How does a nanobody get a grip on a surface where small hydrophobic patches lie among charged and polar side chains? It has to cover the greasy parts without cutting off a charge from water, unless it can offer that charge a partner. That is the problem posed by a largely helical site on our target, a bacterial polymerase beta nucleotidyltransferase domain-containing protein.

Here is the target: MQRLLTENIDRIRALCISYNVKSLFAFGSVCTDRFNEESDVDLLISFNPMEYGEYADTYFELAEKFENLLHRPVDLVTDKSLSNPYFIESINQTKTLIYGA

And here is the starting nanobody: QVQLVETGGGLVQPGGSLRLSCTASGYTSGILSENWVRQAPGKGLEWLSGILYTRGRTVYVDSVKGRFTISRDNAKNTLYLQMNSLQPDDTAVYFCARIDEGPDDYDIRFYWGQGTQVTVSS

A model of the two together, with the target as the first chain:
Amino acid sequence: MQRLLTENIDRIRALCISYNVKSLFAFGSVCTDRFNEESDVDLLISFNPMEYGEYADTYFELAEKFENLLHRPVDLVTDKSLSNPYFIESINQTKTLIYGA
Amino acid sequence: QVQLVETGGGLVQPGGSLRLSCTASGYTSGILSENWVRQAPGKGLEWLSGILYTRGRTVYVDSVKGRFTISRDNAKNTLYLQMNSLQPDDTAVYFCARIDEGPDDYDIRFYWGQGTQVTVSS
């Protein structure tokens, strides 16, 4: 896991607590030696149950806060947006747990 | 800048109840959440419940749902945890924790209280 994430791990987890996150994983280049100054930070997120209409606001606010915290574009991927089994397998090969179970 | 003080811990028999209080003082800014966390002997920290100001929700971990109730008195700037049906495995030091976003640029601040001991023993 890249130093960018480990140096900010407590703050990342604090945001997860505050935004009702169930689990957060890093995946993709941020988990590899290919990560560089032009790389996005790829995060896989799952939320605890929310009321209808809350989800989009929570998602966009948290994505913005992660980008501000990490000084990087953040690609915040949800379980609900995953349907391609080959992409899911690729994520599972690289993913690293940041928060939750 | 924020100081948190917990009170209300003590010794109680199984099945008993306690109410913990956490009074905040000092400068406050963009509050994100207020939380209760515990640490059982020889164990890590376990988050229990929070008031999430981003959505005005209360959230509980499954193991305390129905037994514990988080609440707040804004006039007293005090967070509460009502704990009912206490069992020996609820024995722990209980901390209140507060997560703020500072006034400038991505400053996430985490404040702890000193903790209060809860012991459930027959």

Nothing here is measured; every structure and every effect on binding is a model's prediction. Residues are numbered sequentially along each chain, with no antibody scheme.

At the start, the binder's S33 in CDR1 and its L52 and T54 in CDR2 gather around the target's S18. The binder's R55 and R57 face an acidic stretch, while CDR3 reaches from target R11, A14 and L15 across to K65 and N68. Each trial alters the best design so far, which we call the incumbent.

The first trial combines V59L in CDR2 with E101D in CDR3. Judged against the incumbent, the pair confers greatly diminished predicted binding. The binder's V59 only grazes target N20, while its E101 forms a salt bridge with target K65. The variant has no reliable pose. Aspartate is a carbon shorter than glutamate and may fall short of the lysine, but we cannot separate the two substitutions.

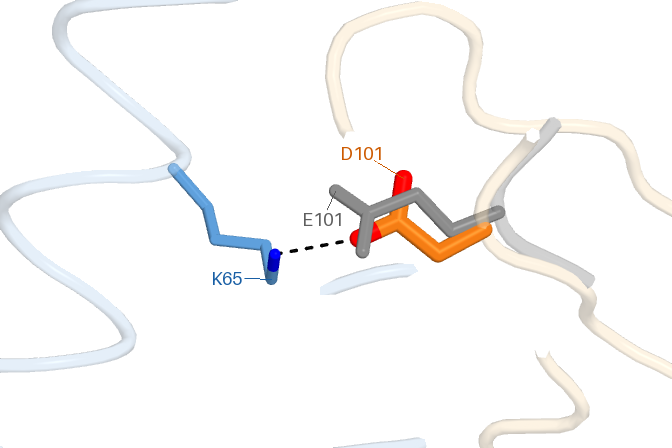
E101D beside target K65, with the old side chain in gray, the new one in orange and the target's residues in blue. Each close-up shows one of several predicted models, with close polar atoms joined by dashes; the text counts only contacts that most of the models share.

Introduce L32V and N35K, both in CDR1, and what you get is a steep decline in predicted binding. The binder's L32 brushes target L15 and S18, and its N35 brushes I17; after the change, the model cannot place the binder with confidence. Such faint contacts do little to explain so large a loss.

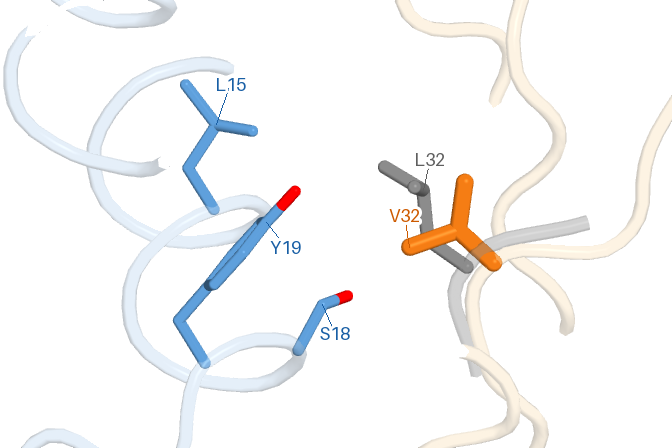
L32V, laid onto the earlier design's pose, with target L15, S18 and Y19.

Next we assess S33N, in CDR1, and the variant is predicted to bind far less strongly than the incumbent. The serine rests against target S18 and hydrogen-bonds to it. Asparagine can make hydrogen bonds too, yet no dependable complex emerges, perhaps because its amide needs more room or a different angle.

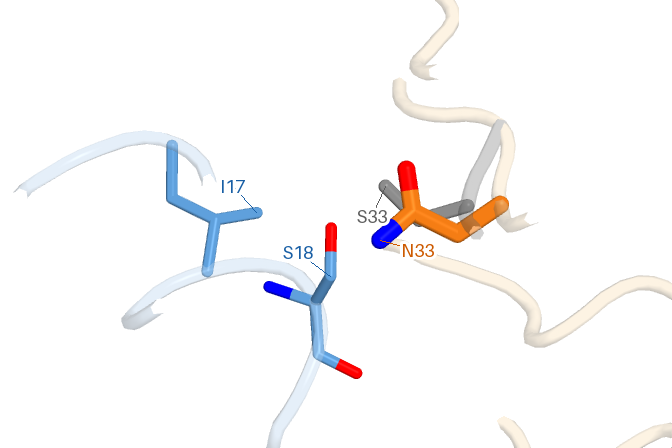
S33N on the earlier design's pose, near target I17 and S18.

By the model's reckoning, the D105T variant is about as good a binder as the incumbent. This CDR3 aspartate has no lasting contact with the target, whereas threonine hydrogen-bonds to target N68. An exposed hydrogen bond often just replaces one with water, which may be why it buys nothing here. We keep the aspartate.

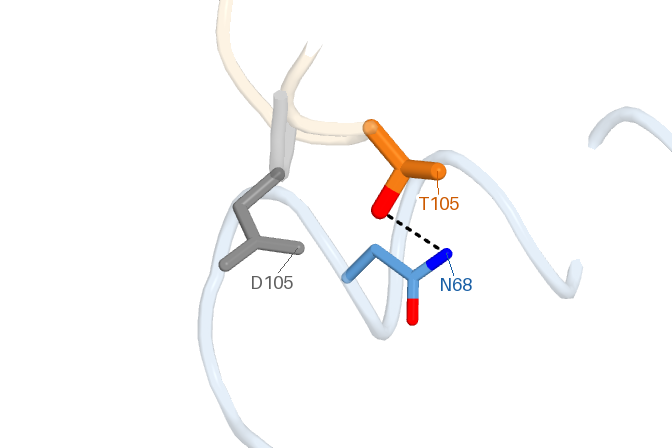
D105T next to target N68.

Our calculations indicate that L32S in CDR1, together with T54L in CDR2, strongly disfavors complex formation. The binder's T54 hydrogen-bonds to the backbone of target S18 and lies against Y19, while its L32 lightly touches target L15 and S18. The variant finds no settled pose. One position loses a hydroxyl and the other loses hydrophobic bulk, and either change could matter.

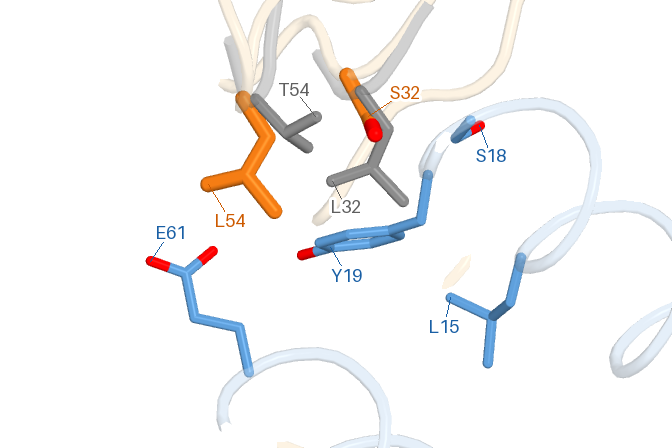
T54L and L32S on the earlier design's pose, with target L15, S18, Y19 and E61.

Now take L52S and T54V, both in CDR2. Against the incumbent, they confer much weaker modelled binding. The binder's L52 covers target S18 and N20, a job for which serine may be too small. Valine keeps the shape of threonine but cannot make its hydrogen bond to the target backbone. With no trustworthy pose and two changes, the blame stays unassigned.

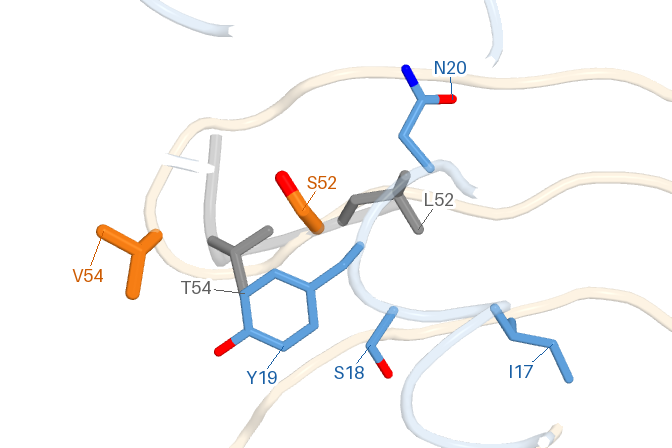
L52S and T54V alongside target I17, S18, Y19 and N20.

Put S33Y into CDR1 and predicted binding falls sharply. Tyrosine keeps a hydroxyl, but carries it on a large ring, far from where serine's meets target S18, and the model finds no convincing placement. Taken with S33N, this suggests a tight spot that suits a small side chain.

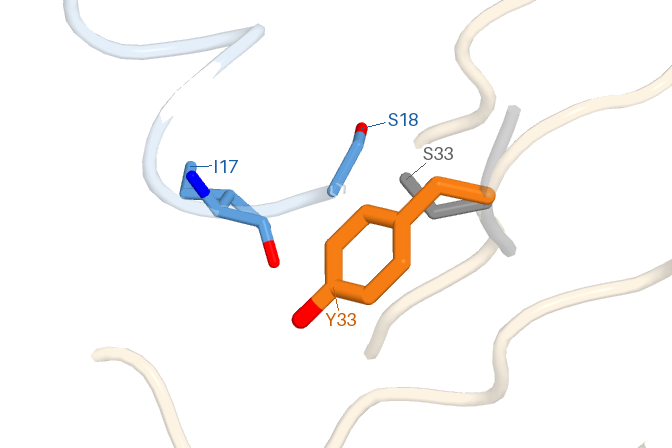
S33Y overlaid on the earlier design's pose, with target I17 and S18.

When we assess L32V in CDR1 with L52R in CDR2, the variant is expected to bind far less strongly than the incumbent. A long, charged side chain replaces the leucine lying on target S18 and N20, and the leucine skimming target L15 and S18 is shortened. No pose is reliable. Arginine may be hard to accommodate, but L32V has not been tested alone.

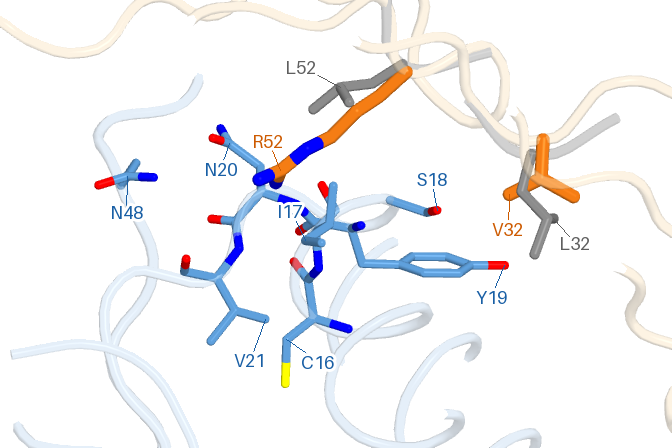
L52R and L32V on the earlier design's pose, with target C16 through V21 and N48.

The model reckons the T54I variant a stronger binder than the incumbent. This CDR2 position gives up its hydrogen bond to the backbone of target S18, keeps its contact with Y19, and now reaches target T58 and E61. Nearby, the binder's R57 settles against target E54, while its R55 loses a hydrogen bond to T58 and a salt bridge with E61. Broader nonpolar packing apparently outweighs those polar losses. So the missing hydroxyl alone is unlikely to explain the earlier pairs containing T54L and T54V. We carry T54I forward.

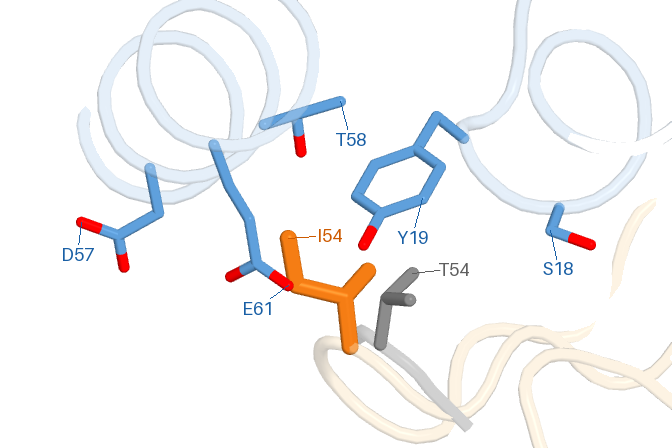
T54I among target S18, Y19, D57, T58 and E61.

On this new background we try S33N again, and our calculations say it strongly disfavors the complex. Where serine hydrogen-bonds to target S18, asparagine once more leaves the binder without a credible pose. The isoleucine in CDR2 does not seem to relax this constraint.

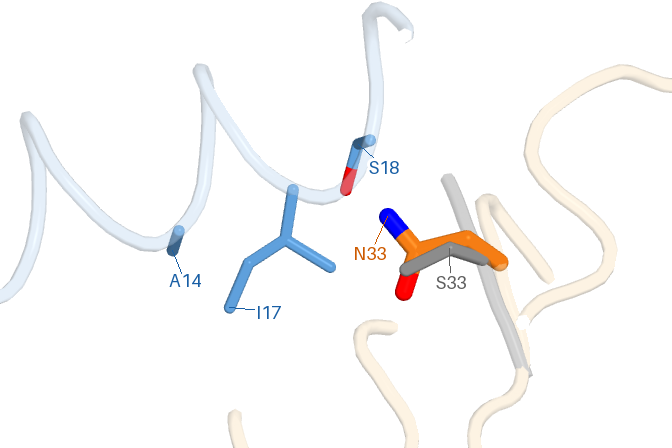
S33N placed on the earlier design's pose, with target A14, I17 and S18.

Judged against the incumbent, L52V confers greatly diminished binding in the model. Leucine at this CDR2 position lies across target S18 and N20; with valine, the placement becomes uncertain. Here the substitution stands alone, and both residues are hydrophobic, so leucine's reach and shape probably matter. That reading also fits the pairs containing L52S and L52R.

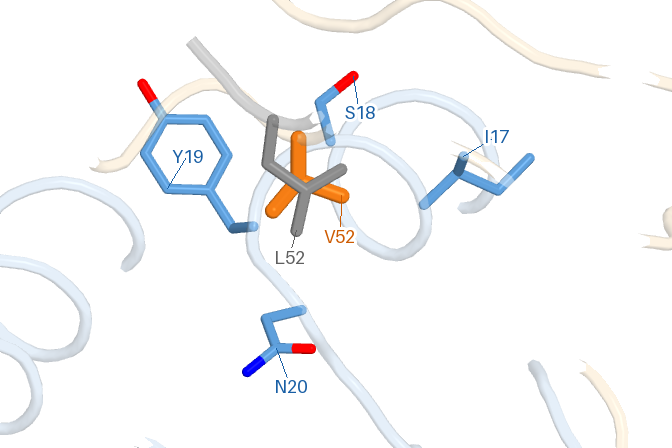
L52V facing target I17, S18, Y19 and N20.

Introduce V59E in CDR2 and I99F in CDR3, and you get a large drop in computed binding. The binder's I99 sits on the hydrophobic A14 and I17 of a target helix, and its V59 just reaches target N20. The variant yields no secure pose. The ring may crowd the helix, or the new charge may be unwelcome; this trial cannot tell us which.

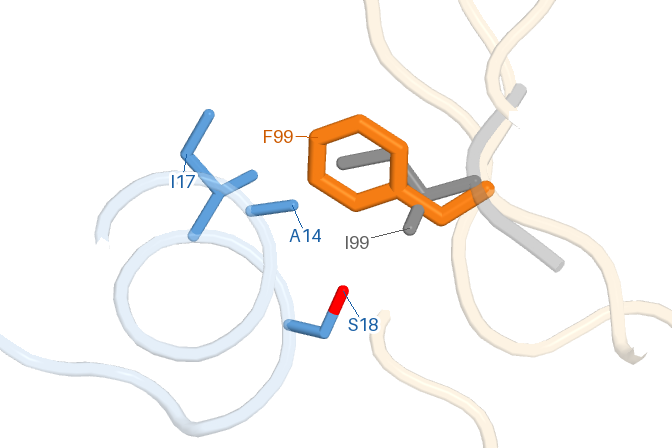
I99F on the earlier design's pose, against target A14, I17 and S18.

We next assess S29G in CDR1 with D105T in CDR3, and this variant is predicted to bind less strongly than the incumbent. Binder position 29 has no persistent target contact either way. In this incumbent D105 already touches and hydrogen-bonds to target N68, and threonine does the same. Elsewhere, the binder's R55 gains contact with target D57, and its I54 slips off T58. Since D105T was neutral earlier, we might suspect that glycine loosens CDR1, but the background has changed, so that remains a guess.

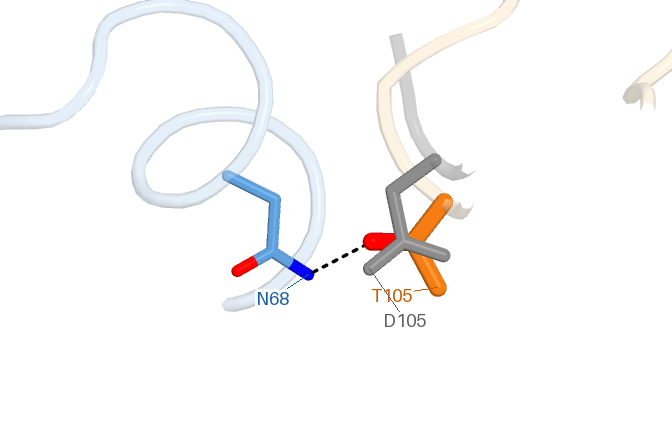
D105T with target N68.

By the model's reckoning, the variant with Y106G and F110L, both in CDR3, is a far stronger binder than the incumbent. The tyrosine leans on target L69, whereas glycine only skims R11, N68 and L69. The phenylalanine contacts target D10 and A14, and leucine keeps A14. Meanwhile the binder's I108 gains packing against target L15, and its R57 loses packing against E54. Removing aromatic bulk may let the loop sit more comfortably on the helix, though neither substitution can claim the credit alone. Both go forward.

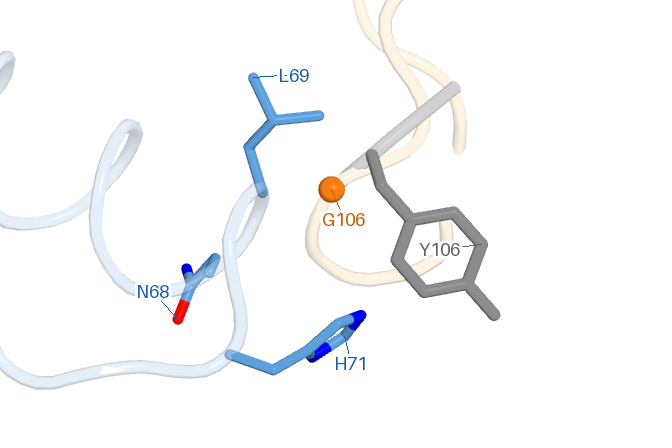
Y106G near target N68, L69 and H71.

Our calculations indicate that R55L, in CDR2, favors complex formation. In the incumbent, this arginine hydrogen-bonds to the backbone of target G53, lies along E54 and forms a salt bridge with D57. Leucine simply nestles against target N20 and E54, while the binder's R57 gains packing and a salt bridge with target E51. Why would losing a positive charge help beside so many acids? Plausibly leucine costs less to take out of water, and the remaining arginine is better placed. R55L joins the incumbent.

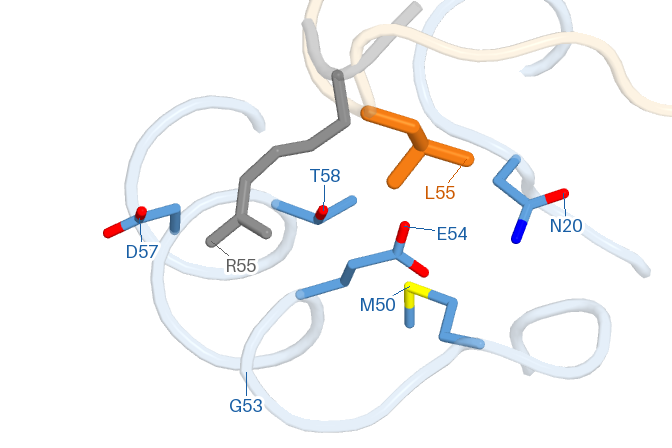
R55L among target N20, M50, G53, E54, D57 and T58.

Compared with that incumbent, R57H in CDR2 with I108L in CDR3 confers diminished predicted binding. The arginine's salt bridges with target E51 and E54 give way to a hydrogen bond from histidine to E54. Leucine, like isoleucine, rests on target R11 and L15. The contacts point toward the lost charge, histidine being mostly neutral, but the trial does not isolate it.

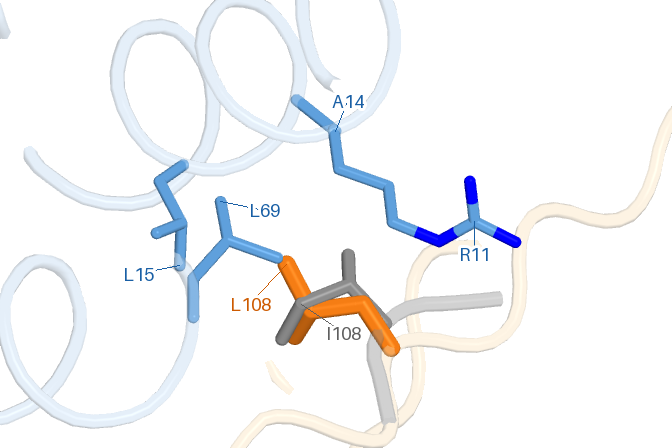
I108L with target R11, A14, L15 and L69.

Introduce L55M in CDR2 and you get essentially no shift in predicted binding. Methionine keeps leucine's contacts with target N20 and E54 and adds M50. The extra reach may be offset by the cost of ordering a more flexible side chain. Leucine stays.

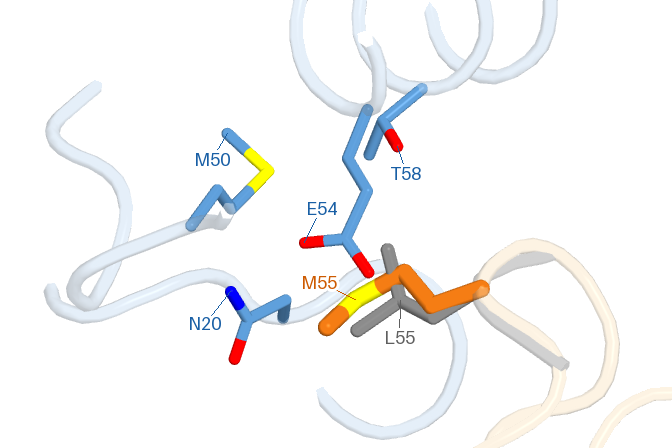
L55M beside target N20, M50, E54 and T58.

We assess R57Y, also in CDR2, and the variant is modelled to bind less strongly than the incumbent. Tyrosine hydrogen-bonds to target N20 and lies against E51 and Y52, but the salt bridges with E51 and E54 are gone. Its neighbors shift too: the binder's L55 trades target E54 for Y19 and T58, and its I54 loses T58 and E61. Together with the histidine variant, this suggests that a long, positive side chain suits the position, and arginine remains.

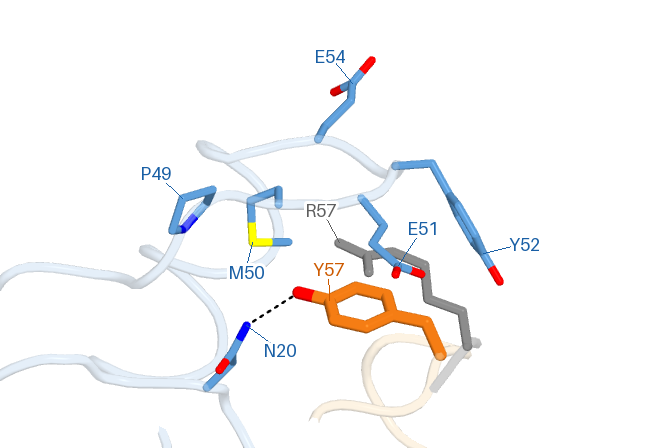
R57Y among target N20, P49, M50, E51, Y52 and E54.

The best design in this series therefore carries T54I, R55L, Y106G and F110L. It has a confidently modelled interface, and its predicted binding is far better than that of the start.

Here is its sequence: QVQLVETGGGLVQPGGSLRLSCTASGYTSGILSENWVRQAPGKGLEWLSGILYILGRTVYVDSVKGRFTISRDNAKNTLYLQMNSLQPDDTAVYFCARIDEGPDDGDIRLYWGQGTQVTVSS

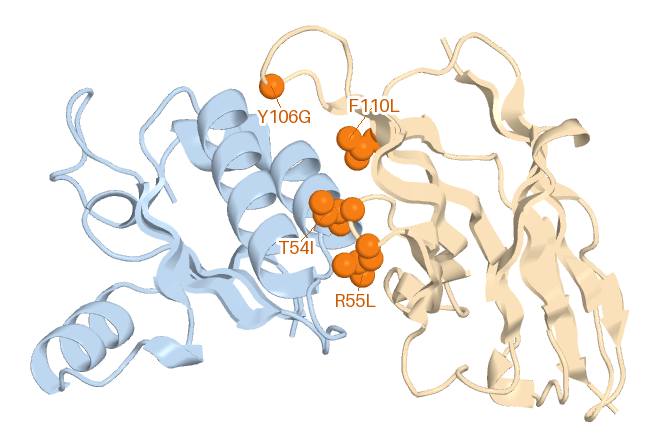
The whole final complex, with the target in pale blue, the binder in pale orange and the side chains that differ from the start as orange spheres.

So what does this target want from a binder? Around its S18 and N20, the predictions favor a close fit: a small hydrogen-bonding serine at binder position 33 and a leucine at 52. Next door they favor nonpolar side chains, with isoleucine at 54 spanning target Y19, D57, T58 and E61, and leucine or methionine at 55 against target N20 and E54. Charges are retained where they have well-placed partners, the binder's R57 with target E51 and E54, and its E101 with target K65, although E101 is never varied alone.

Along the target helix from D10 to I17, the favored design lays down the aliphatic I99, I108 and L110 of CDR3, with glycine at 106 in the same loop. What the predictions advise against is enlarging binder position 33, shortening 52 or taking the charge from 57. On the weaker evidence of paired substitutions, they also discourage aromatic bulk at 99, 106 and 110. Throughout, they favor side chains that fit the local shape, and an added hydrogen bond or salt bridge is no guarantee of better predicted binding.